The binder, a 71-residue minibinder with two helices, covered a surface made of two helices, strands and the loops beside them on a biphenyl-2,3-diol 1,2-dioxygenase III-related protein from Lactobacillaceae. All structures and effects were computed rather than measured, based on how a predicted interface was rated.

Target: MNVREIDHLVLTVADIEKSLRFYHEVFDMPILTFDDDRKAVLCGKQKINFQLSNHPHNPVATYPTPGSADLCIVVKDKMPEVINHLKSYYVDIIEGPVQKTGAHGKLTSVYVRDPDGNLIEISNY

Starting binder: MTEKERLERERRFLERELARYEKRVARAQAAAQRAGYDEDSPEMKAYLRLNAEKVRVRRIYRQVLLELEAQ

A model of the two together, with the target as the first chain:
Amino acid sequence: MNVREIDHLVLTVADIEKSLRFYHEVFDMPILTFDDDRKAVLCGKQKINFQLSNHPHNPVATYPTPGSADLCIVVKDKMPEVINHLKSYYVDIIEGPVQKTGAHGKLTSVYVRDPDGNLIEISNY
Amino acid sequence: MTEKERLERERRFLERELARYEKRVARAQAAAQRAGYDEDSPEMKAYLRLNAEKVRVRRIYRQVLLELEAQ
Repeated sequence: MNVREIDHLVLTVADIEKSLRFYHEVFDMPILTFDDDRKAVLCGKQKINFQLSNHPHNPVATYPTPGSADLCIVVKDKMPEVINHLKSYYVDIIEGPVQKTGAHGKLTSVYVRDPDGNLIEISNY
Repeated sequence: MTEKERLERERRFLERELARYEKRVARAQAAAQRAGYDEDSPEMKAYLRLNAEKVRVRRIYRQVLLELEAQ
């Protein structure tokens, strides 16, 4: 098998509109709406889909749990700009700036929580 | 005019601009949806461009809100 990339991932959420607002406004991700009322955001060349925890659409993960995700989002912004932007949205930084190892070498990161408590690492190379 | 009064005027202007962008973005999104969000379609390209324009205005708006909080 010759894997190219992750196409999309699914977050299990308590409130789709709250999650959409967070990812759209804080990360400037465009919103995608589908005919079956599914909602997503565009994250670079990938999609983040949202699924309600109390109305799962099968097939689903074995344990579709709000807050269980831990992901890293790479941004083009400089770290001082990232910190000021997060402050303007009252998003707390729970760790960082710190240096970490990413898929393409060393990166600088801050960590925040989304509305469901998922861990979001915001990084630049 | 005080700095606070100038910032409040700018805030109200930007709020109106963002409301106009929301309507335009919604129409562009509907067209992109009908085109299947195809990255090569003119509808998707127009949607992404218009969304980026709104984002730039919103960033200015958030900066004005921070400056008002400091008043």

The binder's first helix and connecting loop lay along the target strand from Ile31 to Phe34. Its second helix crossed the target loop at Asp28 to Pro30 and reached Asn84 to Tyr90. Each design was compared with its parent, the best design up to then. Mutated residues always belong to the binder, and their contact partners to the target.

## Design 1: position 51

Histidine was put in place of Asn51, which rested against target Pro30. The mutation was expected to help, and this design became the parent. His51 kept that contact and added a hydrogen bond to the Asp28 backbone, probably because its ring could both cover the proline and reach the loop's backbone.

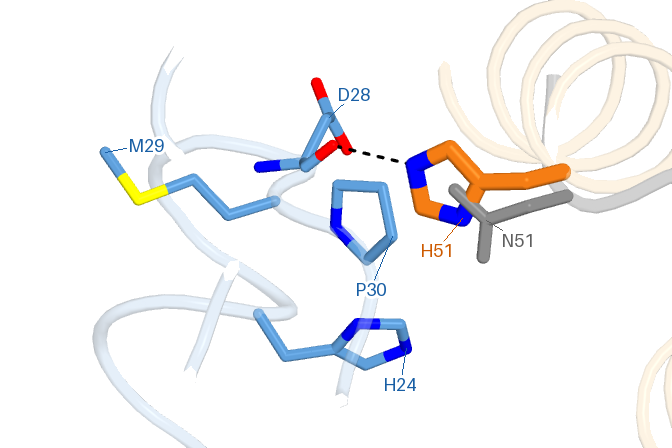
Histidine (orange) in place of Asn51 (gray), with target His24, Asp28, Met29 and Pro30 (blue). Only one of the repeated predictions is pictured each time, with dashes for its possible hydrogen bonds; some don't hold up in repeat predictions, and the text doesn't count them.

## Design 2: position 71

Leucine went in place of Gln71, the last residue, which had no lasting target contact. No real effect was predicted, and the parent stayed. Leu71 also lay clear of the target.

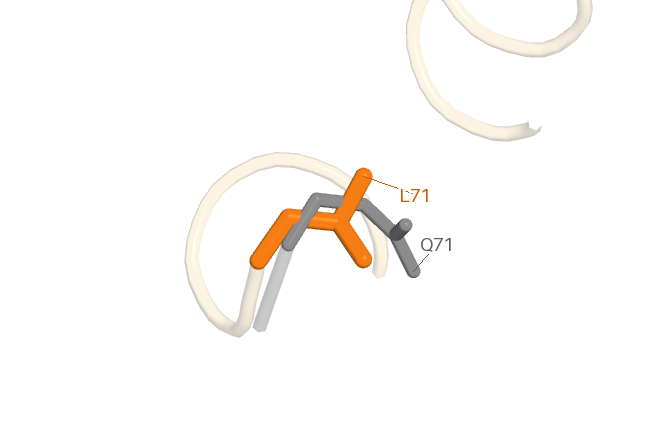
Leucine in place of Gln71, with no target residue close enough to draw.

## Design 3: positions 37, 58 and 62

This design had phenylalanine in place of Tyr37, isoleucine in place of Arg58 and methionine in place of Arg62. Tyr37 had covered target Leu32 to Phe34 and hydrogen-bonded to the Thr33 backbone, Arg58 had grazed His24, Glu25, Asp28 and Tyr89, and Arg62 had held Ser88 and Tyr89.

The set was expected to hurt greatly and was dropped. The binder could not be placed reliably. Losing a hydroxyl, or two positive charges near an acidic patch, may have mattered.

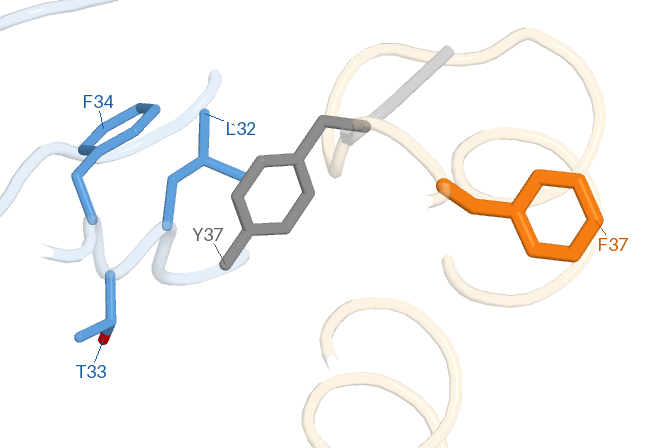
Phenylalanine in place of Tyr37, overlaid on the parent's pose, with target Leu32, Thr33 and Phe34.

## Design 4: position 55

Leucine was tried in place of Val55, which sat against target Asp28. It was expected to hurt and was not kept. Leu55 still met Asp28, but binder Lys54, Leu66 and Glu69 lost contacts, suggesting that the longer side chain shifted the helix.

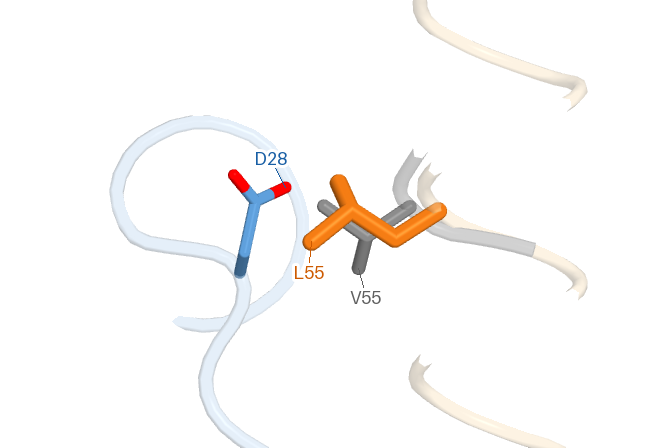
Leucine in place of Val55, beside target Asp28.

## Design 5: position 33

Arginine stood in place of Gln33, which hydrogen-bonded to target Asp35 and the Thr33 backbone. The prediction hardly moved, so the parent remained. Arg33 contacted Thr33 and Phe34 and formed a salt bridge with Asp35, but these richer contacts brought no evident benefit.

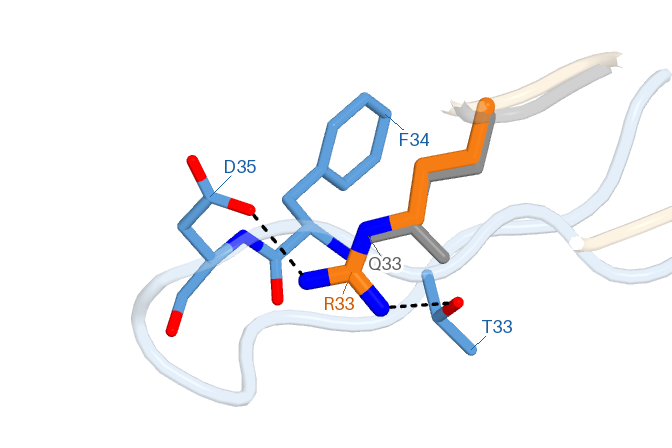
Arginine in place of Gln33, with target Thr33, Phe34 and Asp35.

## Design 6: position 69

Serine in place of Glu69 shortened a side chain that hydrogen-bonded to target Tyr90. This was expected to make little difference and was not adopted. Ser69 made no stable contact, so the bond appeared dispensable.

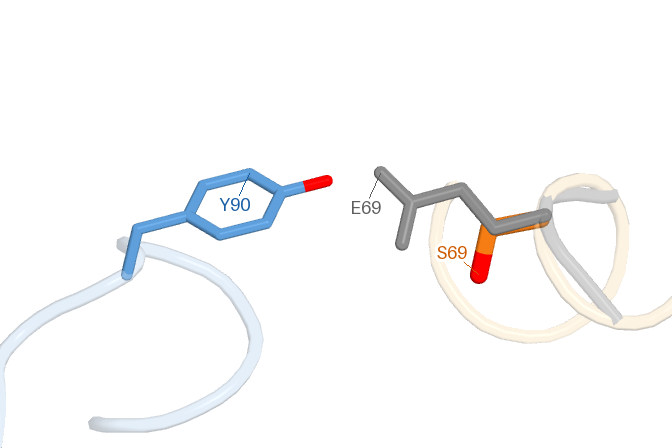
Serine in place of Glu69, near target Tyr90.

## Design 7: positions 47, 62 and 66

The mutations were histidine in place of Tyr47, glutamate in place of Arg62 and valine in place of Leu66. Tyr47 had touched target Pro30 and bonded to the Ile31 backbone, Arg62 had held Ser88 and Tyr89, and Leu66 had leaned on Lys87 and Ser88.

Expected to hurt severely, the combination was discarded. No dependable pose emerged, perhaps because shorter side chains and a reversed charge disturbed two interface regions at once.

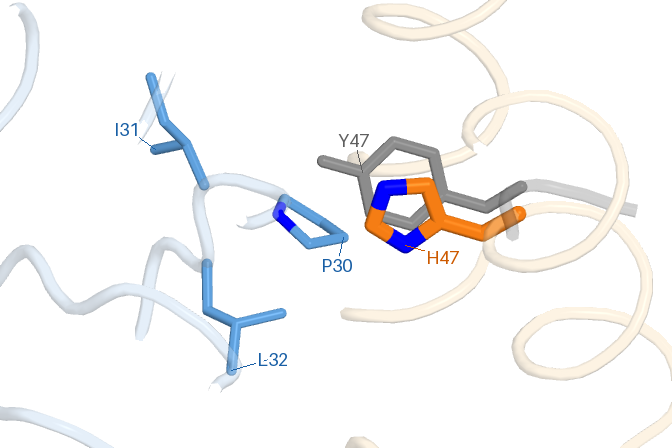
Histidine in place of Tyr47, with target Pro30, Ile31 and Leu32.

## Design 8: positions 33, 37 and 69

Alanine went in place of Gln33, histidine in place of Tyr37 and leucine in place of Glu69. The first two originals had gripped target Leu32 to Asp35, and Glu69 had bonded to Tyr90.

Together they were expected to hurt badly, and the parent stood. The binder's position became uncertain. Since Glu69 had seemed dispensable, a weakened hold on the strand was the likelier cause.

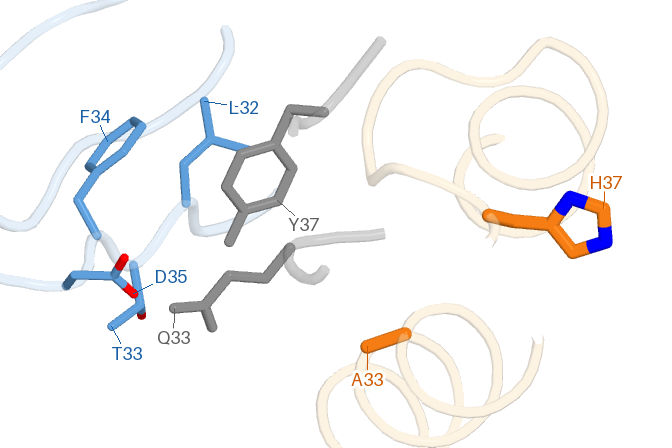
Histidine in place of Tyr37 and alanine in place of Gln33, overlaid on the parent's pose, with target Leu32 to Asp35.

## Design 9: positions 44, 51 and 58

This design carried serine in place of Met44, alanine in place of His51 and lysine in place of Arg58. Met44 had brushed target Leu32 and Leu42, His51 had held Asp28 and Pro30, and Arg58 had skimmed the patch around Glu25.

The mutations were expected to hurt and were set aside. Lys58 formed salt bridges with Glu25 and Asp28, but Ser44 and Ala51 touched nothing consistently. Losing the histidine plausibly outweighed the new bridges.

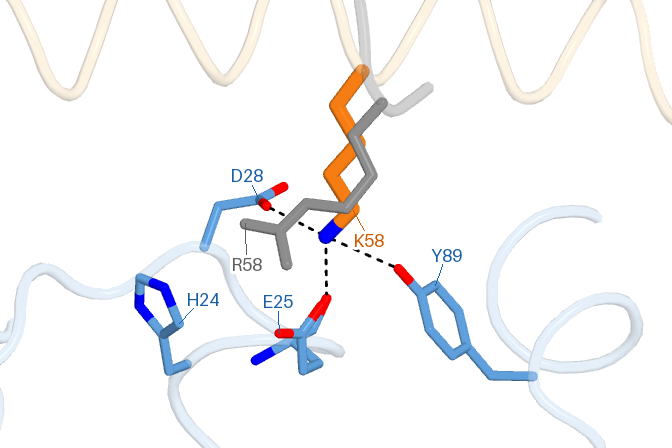
Lysine in place of Arg58, with target His24, Glu25, Asp28 and Tyr89.

## Design 10: positions 33, 55 and 69

Asparagine was put in place of Gln33, isoleucine in place of Val55 and arginine in place of Glu69. The originals had contacted target Thr33 and Asp35, Asp28, and Tyr90, respectively.

The net effect was predicted to be neutral, and nothing was carried forward. Asn33 kept only the Asp35 bond, Ile55 still met Asp28, and Arg69 bonded to Tyr90 and the Lys87 backbone. Gains and losses may have cancelled.

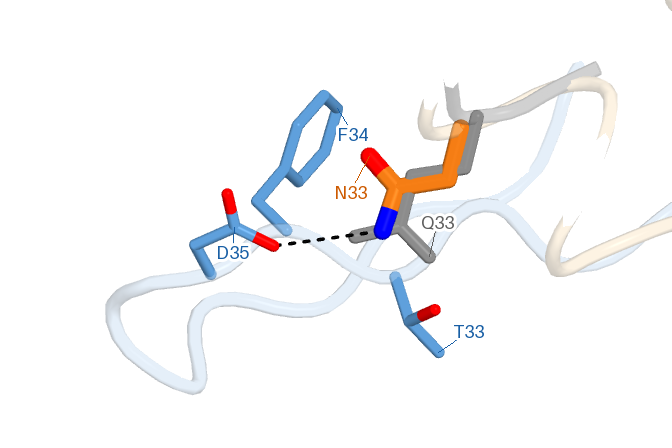
Asparagine in place of Gln33, with target Thr33, Phe34 and Asp35.

## Design 11: position 54

Isoleucine was tried in place of Lys54, which hydrogen-bonded to target His24. It was expected neither to help nor to hurt, and the parent stayed. Ile54 lost the contact, which apparently contributed little.

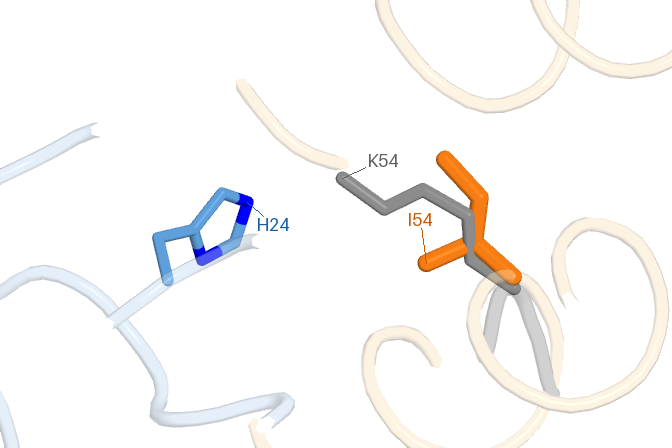
Isoleucine in place of Lys54, near target His24.

## Design 12: positions 58, 59 and 69

Here tyrosine stood in place of Arg58, lysine in place of Arg59 and aspartate in place of Glu69. Arg58 had lightly touched the Glu25 patch, Arg59 had formed salt bridges with target Asp28 and Asp77, and Glu69 had bonded to Tyr90.

The trio was expected to hurt greatly and was abandoned. No trustworthy pose was found, possibly because the acidic patch lost both arginines.

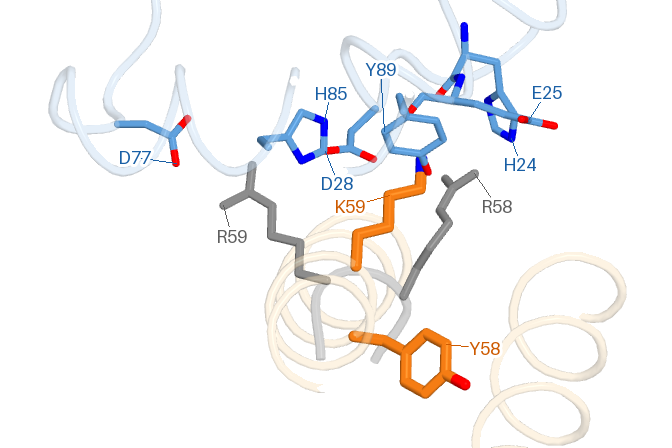
Tyrosine in place of Arg58 and lysine in place of Arg59, overlaid on the parent's pose, near target Glu25, Asp28 and Asp77.

## Design 13: positions 37, 51 and 58

Glutamate went in place of both Tyr37 and Arg58, and tyrosine in place of His51. The originals had touched the target strand, the Glu25 patch and the Asp28 loop, respectively.

These too were expected to hurt heavily and were dropped. The pose was unresolved, but Glu58 would probably have repelled Glu25 and Asp28, and Glu37 offered the strand no ring.

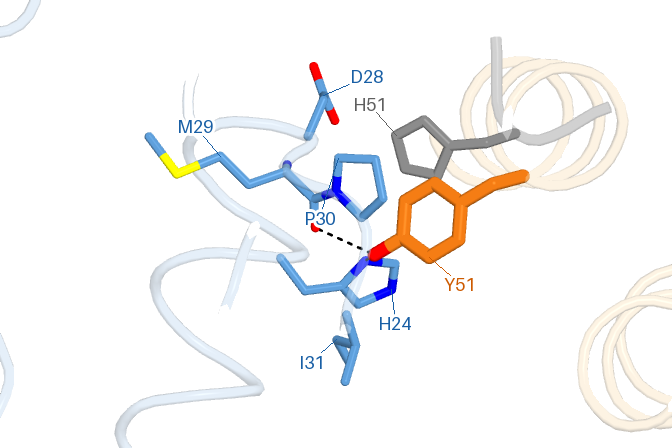
Tyrosine in place of His51, with target His24 and Asp28 to Ile31.

## Design 14: positions 55, 62 and 66

This design had serine in place of Val55, lysine in place of Arg62 and tyrosine in place of Leu66. Val55 had touched target Asp28, Arg62 had held Ser88 and Tyr89, and Leu66 had leaned on Lys87 and Ser88.

The combination was expected to help and became the new parent. Ser55 stayed against Asp28, Lys62 kept only Tyr89, and Tyr66 extended its coverage to Tyr90. Binder His51 also settled against Asp28 and Met29. The smaller serine may have let the helix sit closer, though no mutation could be credited individually.

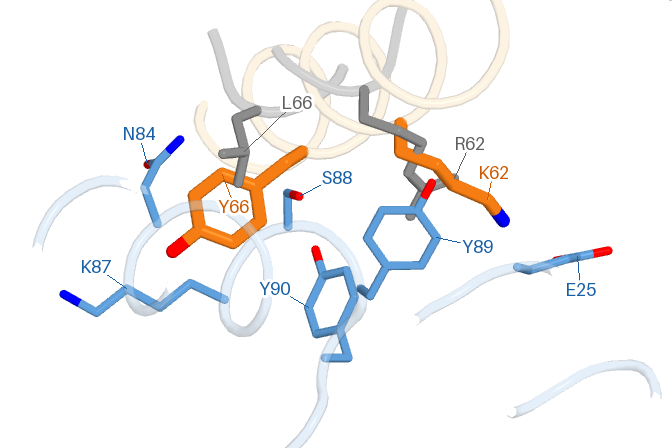
Tyrosine in place of Leu66 and lysine in place of Arg62, with target Lys87 to Tyr90.

## Design 15: positions 9, 55 and 62

Alanine in place of Arg9, which had no stable target contact, accompanied valine in place of Ser55 and arginine in place of Lys62. The latter two had touched target Asp28 and Tyr89, respectively.

This partial reversal was expected to hurt, so the parent remained. Arg62 regained its bond to the Ser88 backbone, but His51 lost its added packing. Unless Ala9 was responsible, Ser55, Lys62 or both contributed to the parent's advantage.

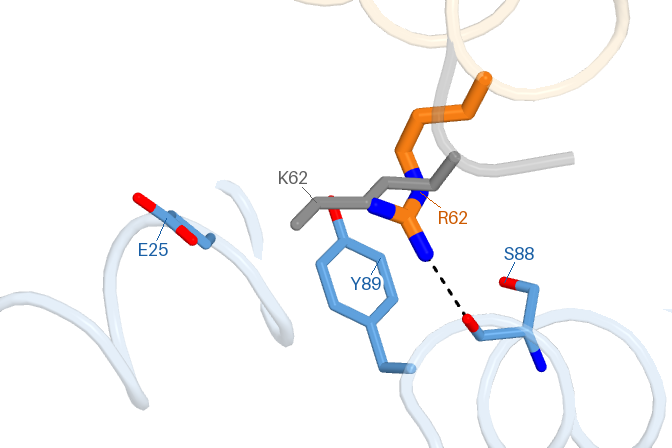
Arginine in place of Lys62, with target Glu25, Ser88 and Tyr89.

## Design 16: position 33

Arginine was tried again in place of Gln33, which in this parent touched target Thr33 and bonded to its backbone. Little change was expected, and it was not retained. Arg33 reached Phe34 and bridged to Asp35, again without apparent benefit.

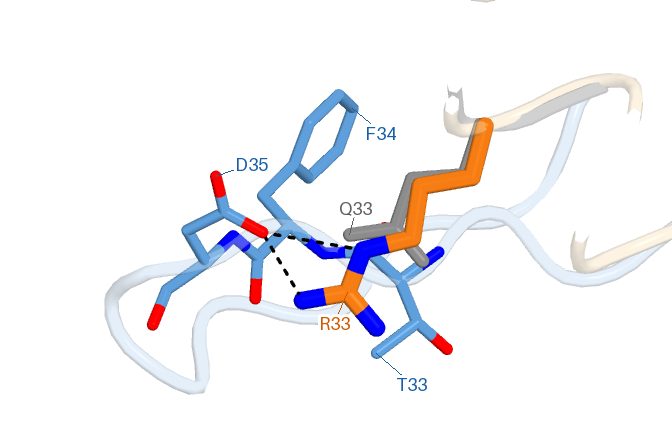
Arginine in place of Gln33, beside target Thr33, Phe34 and Asp35.

## Design 17: positions 44, 51 and 62

Leucine went in place of Met44, and arginine in place of both His51 and Lys62. Met44 had grazed target Leu32 and Leu42, His51 had fitted against Asp28 to Pro30, and Lys62 had touched Tyr89.

The set was expected to hurt sharply and was discarded. The binder had no reliable placement. Earlier parents had accommodated Arg62, so suspicion fell mainly on Arg51, perhaps too long for the histidine's niche.

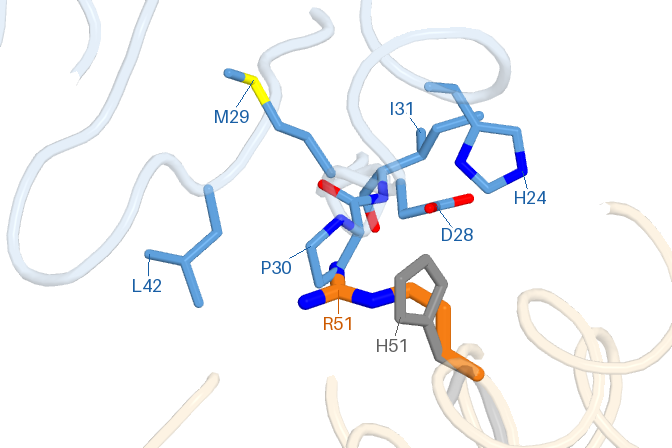
Arginine in place of His51, overlaid on the parent's pose, near target Asp28, Met29 and Pro30.

## Design 18: positions 37, 39 and 69

The mutations were glutamine in place of Tyr37, leucine in place of Glu39 and valine in place of Glu69. Tyr37 had covered target Leu32 to Phe34, Glu39 had formed a salt bridge with Lys45, and Glu69 had just reached Tyr90.

They were expected to hurt greatly and were not kept. Gln37 retained Leu32 and the Thr33 backbone bond but lost its other packing, Leu39 traded the bridge for contact with Leu42, and Val69 grazed Tyr90. Binder Gln29 and Gln33 also lost bonds to Thr33, suggesting a looser grip on the strand.

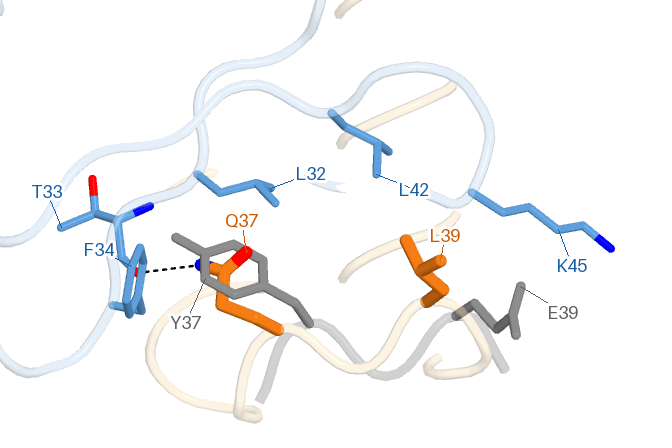
Glutamine in place of Tyr37 and leucine in place of Glu39, with target Leu32 to Phe34, Leu42 and Lys45.

## Design 19: positions 48, 62 and 69

Lysine stood in place of Leu48, glycine in place of Lys62 and isoleucine in place of Glu69. The originals had touched target Pro30, Tyr89 and, faintly, Tyr90, respectively.

Expected to hurt severely, this design left the parent standing. No credible pose resulted. Lysine may have suited the nonpolar proline poorly, and glycine could have destabilized the helix.

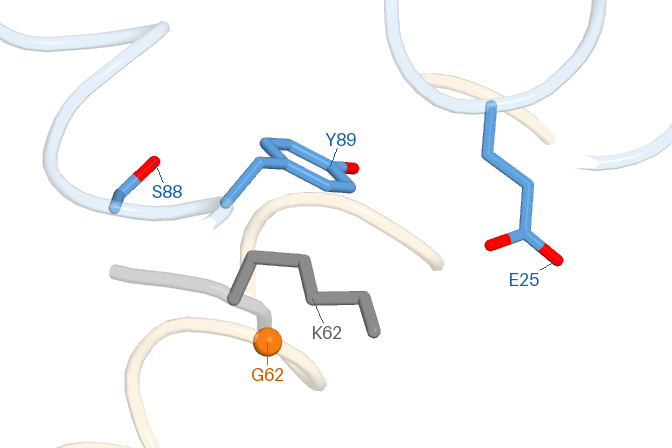
Glycine in place of Lys62, with target Glu25, Ser88 and Tyr89.

## The resulting binder

Design 14 was best overall, carrying His51, Ser55, Lys62 and Tyr66. Its interface was confidently modelled and predicted to be far better than the starting one.

Final binder: MTEKERLERERRFLERELARYEKRVARAQAAAQRAGYDEDSPEMKAYLRLHAEKSRVRRIYKQVLYELEAQ

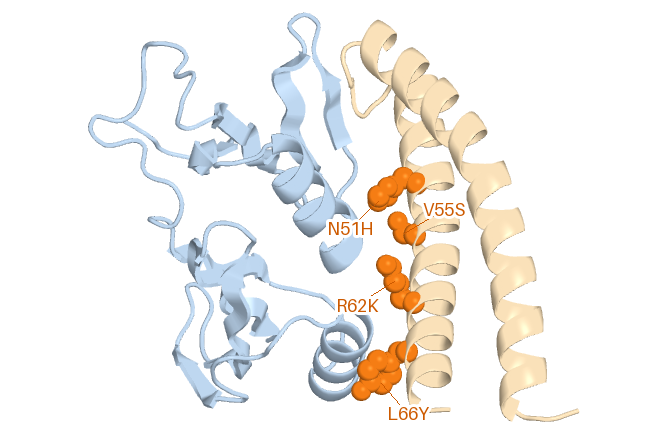
The final complex, with the target pale blue, the binder pale orange and the side chains that differ from the start as orange spheres.

The predictions favored tyrosine at binder position 37 against the target strand, supported by hydrogen bonds from Gln29 and Tyr47. Around target Pro30 they favored nonpolar packing from Tyr47 and Leu48, with histidine at 51 bonding to the loop backbone. Arginines at 58 and 59 complemented the acidic Glu25 and Asp28. Serine at 55, lysine at 62 and tyrosine at 66 were favored as a set, the last two covering target Lys87 to Tyr90.

Changes at 33, 54, 69 and 71 could be tolerated but offered no predicted gain. The predictions argued against leucine at 55 and, from combined mutations only, against replacing Tyr37 or His51 or removing the positive charge at 58 or 62.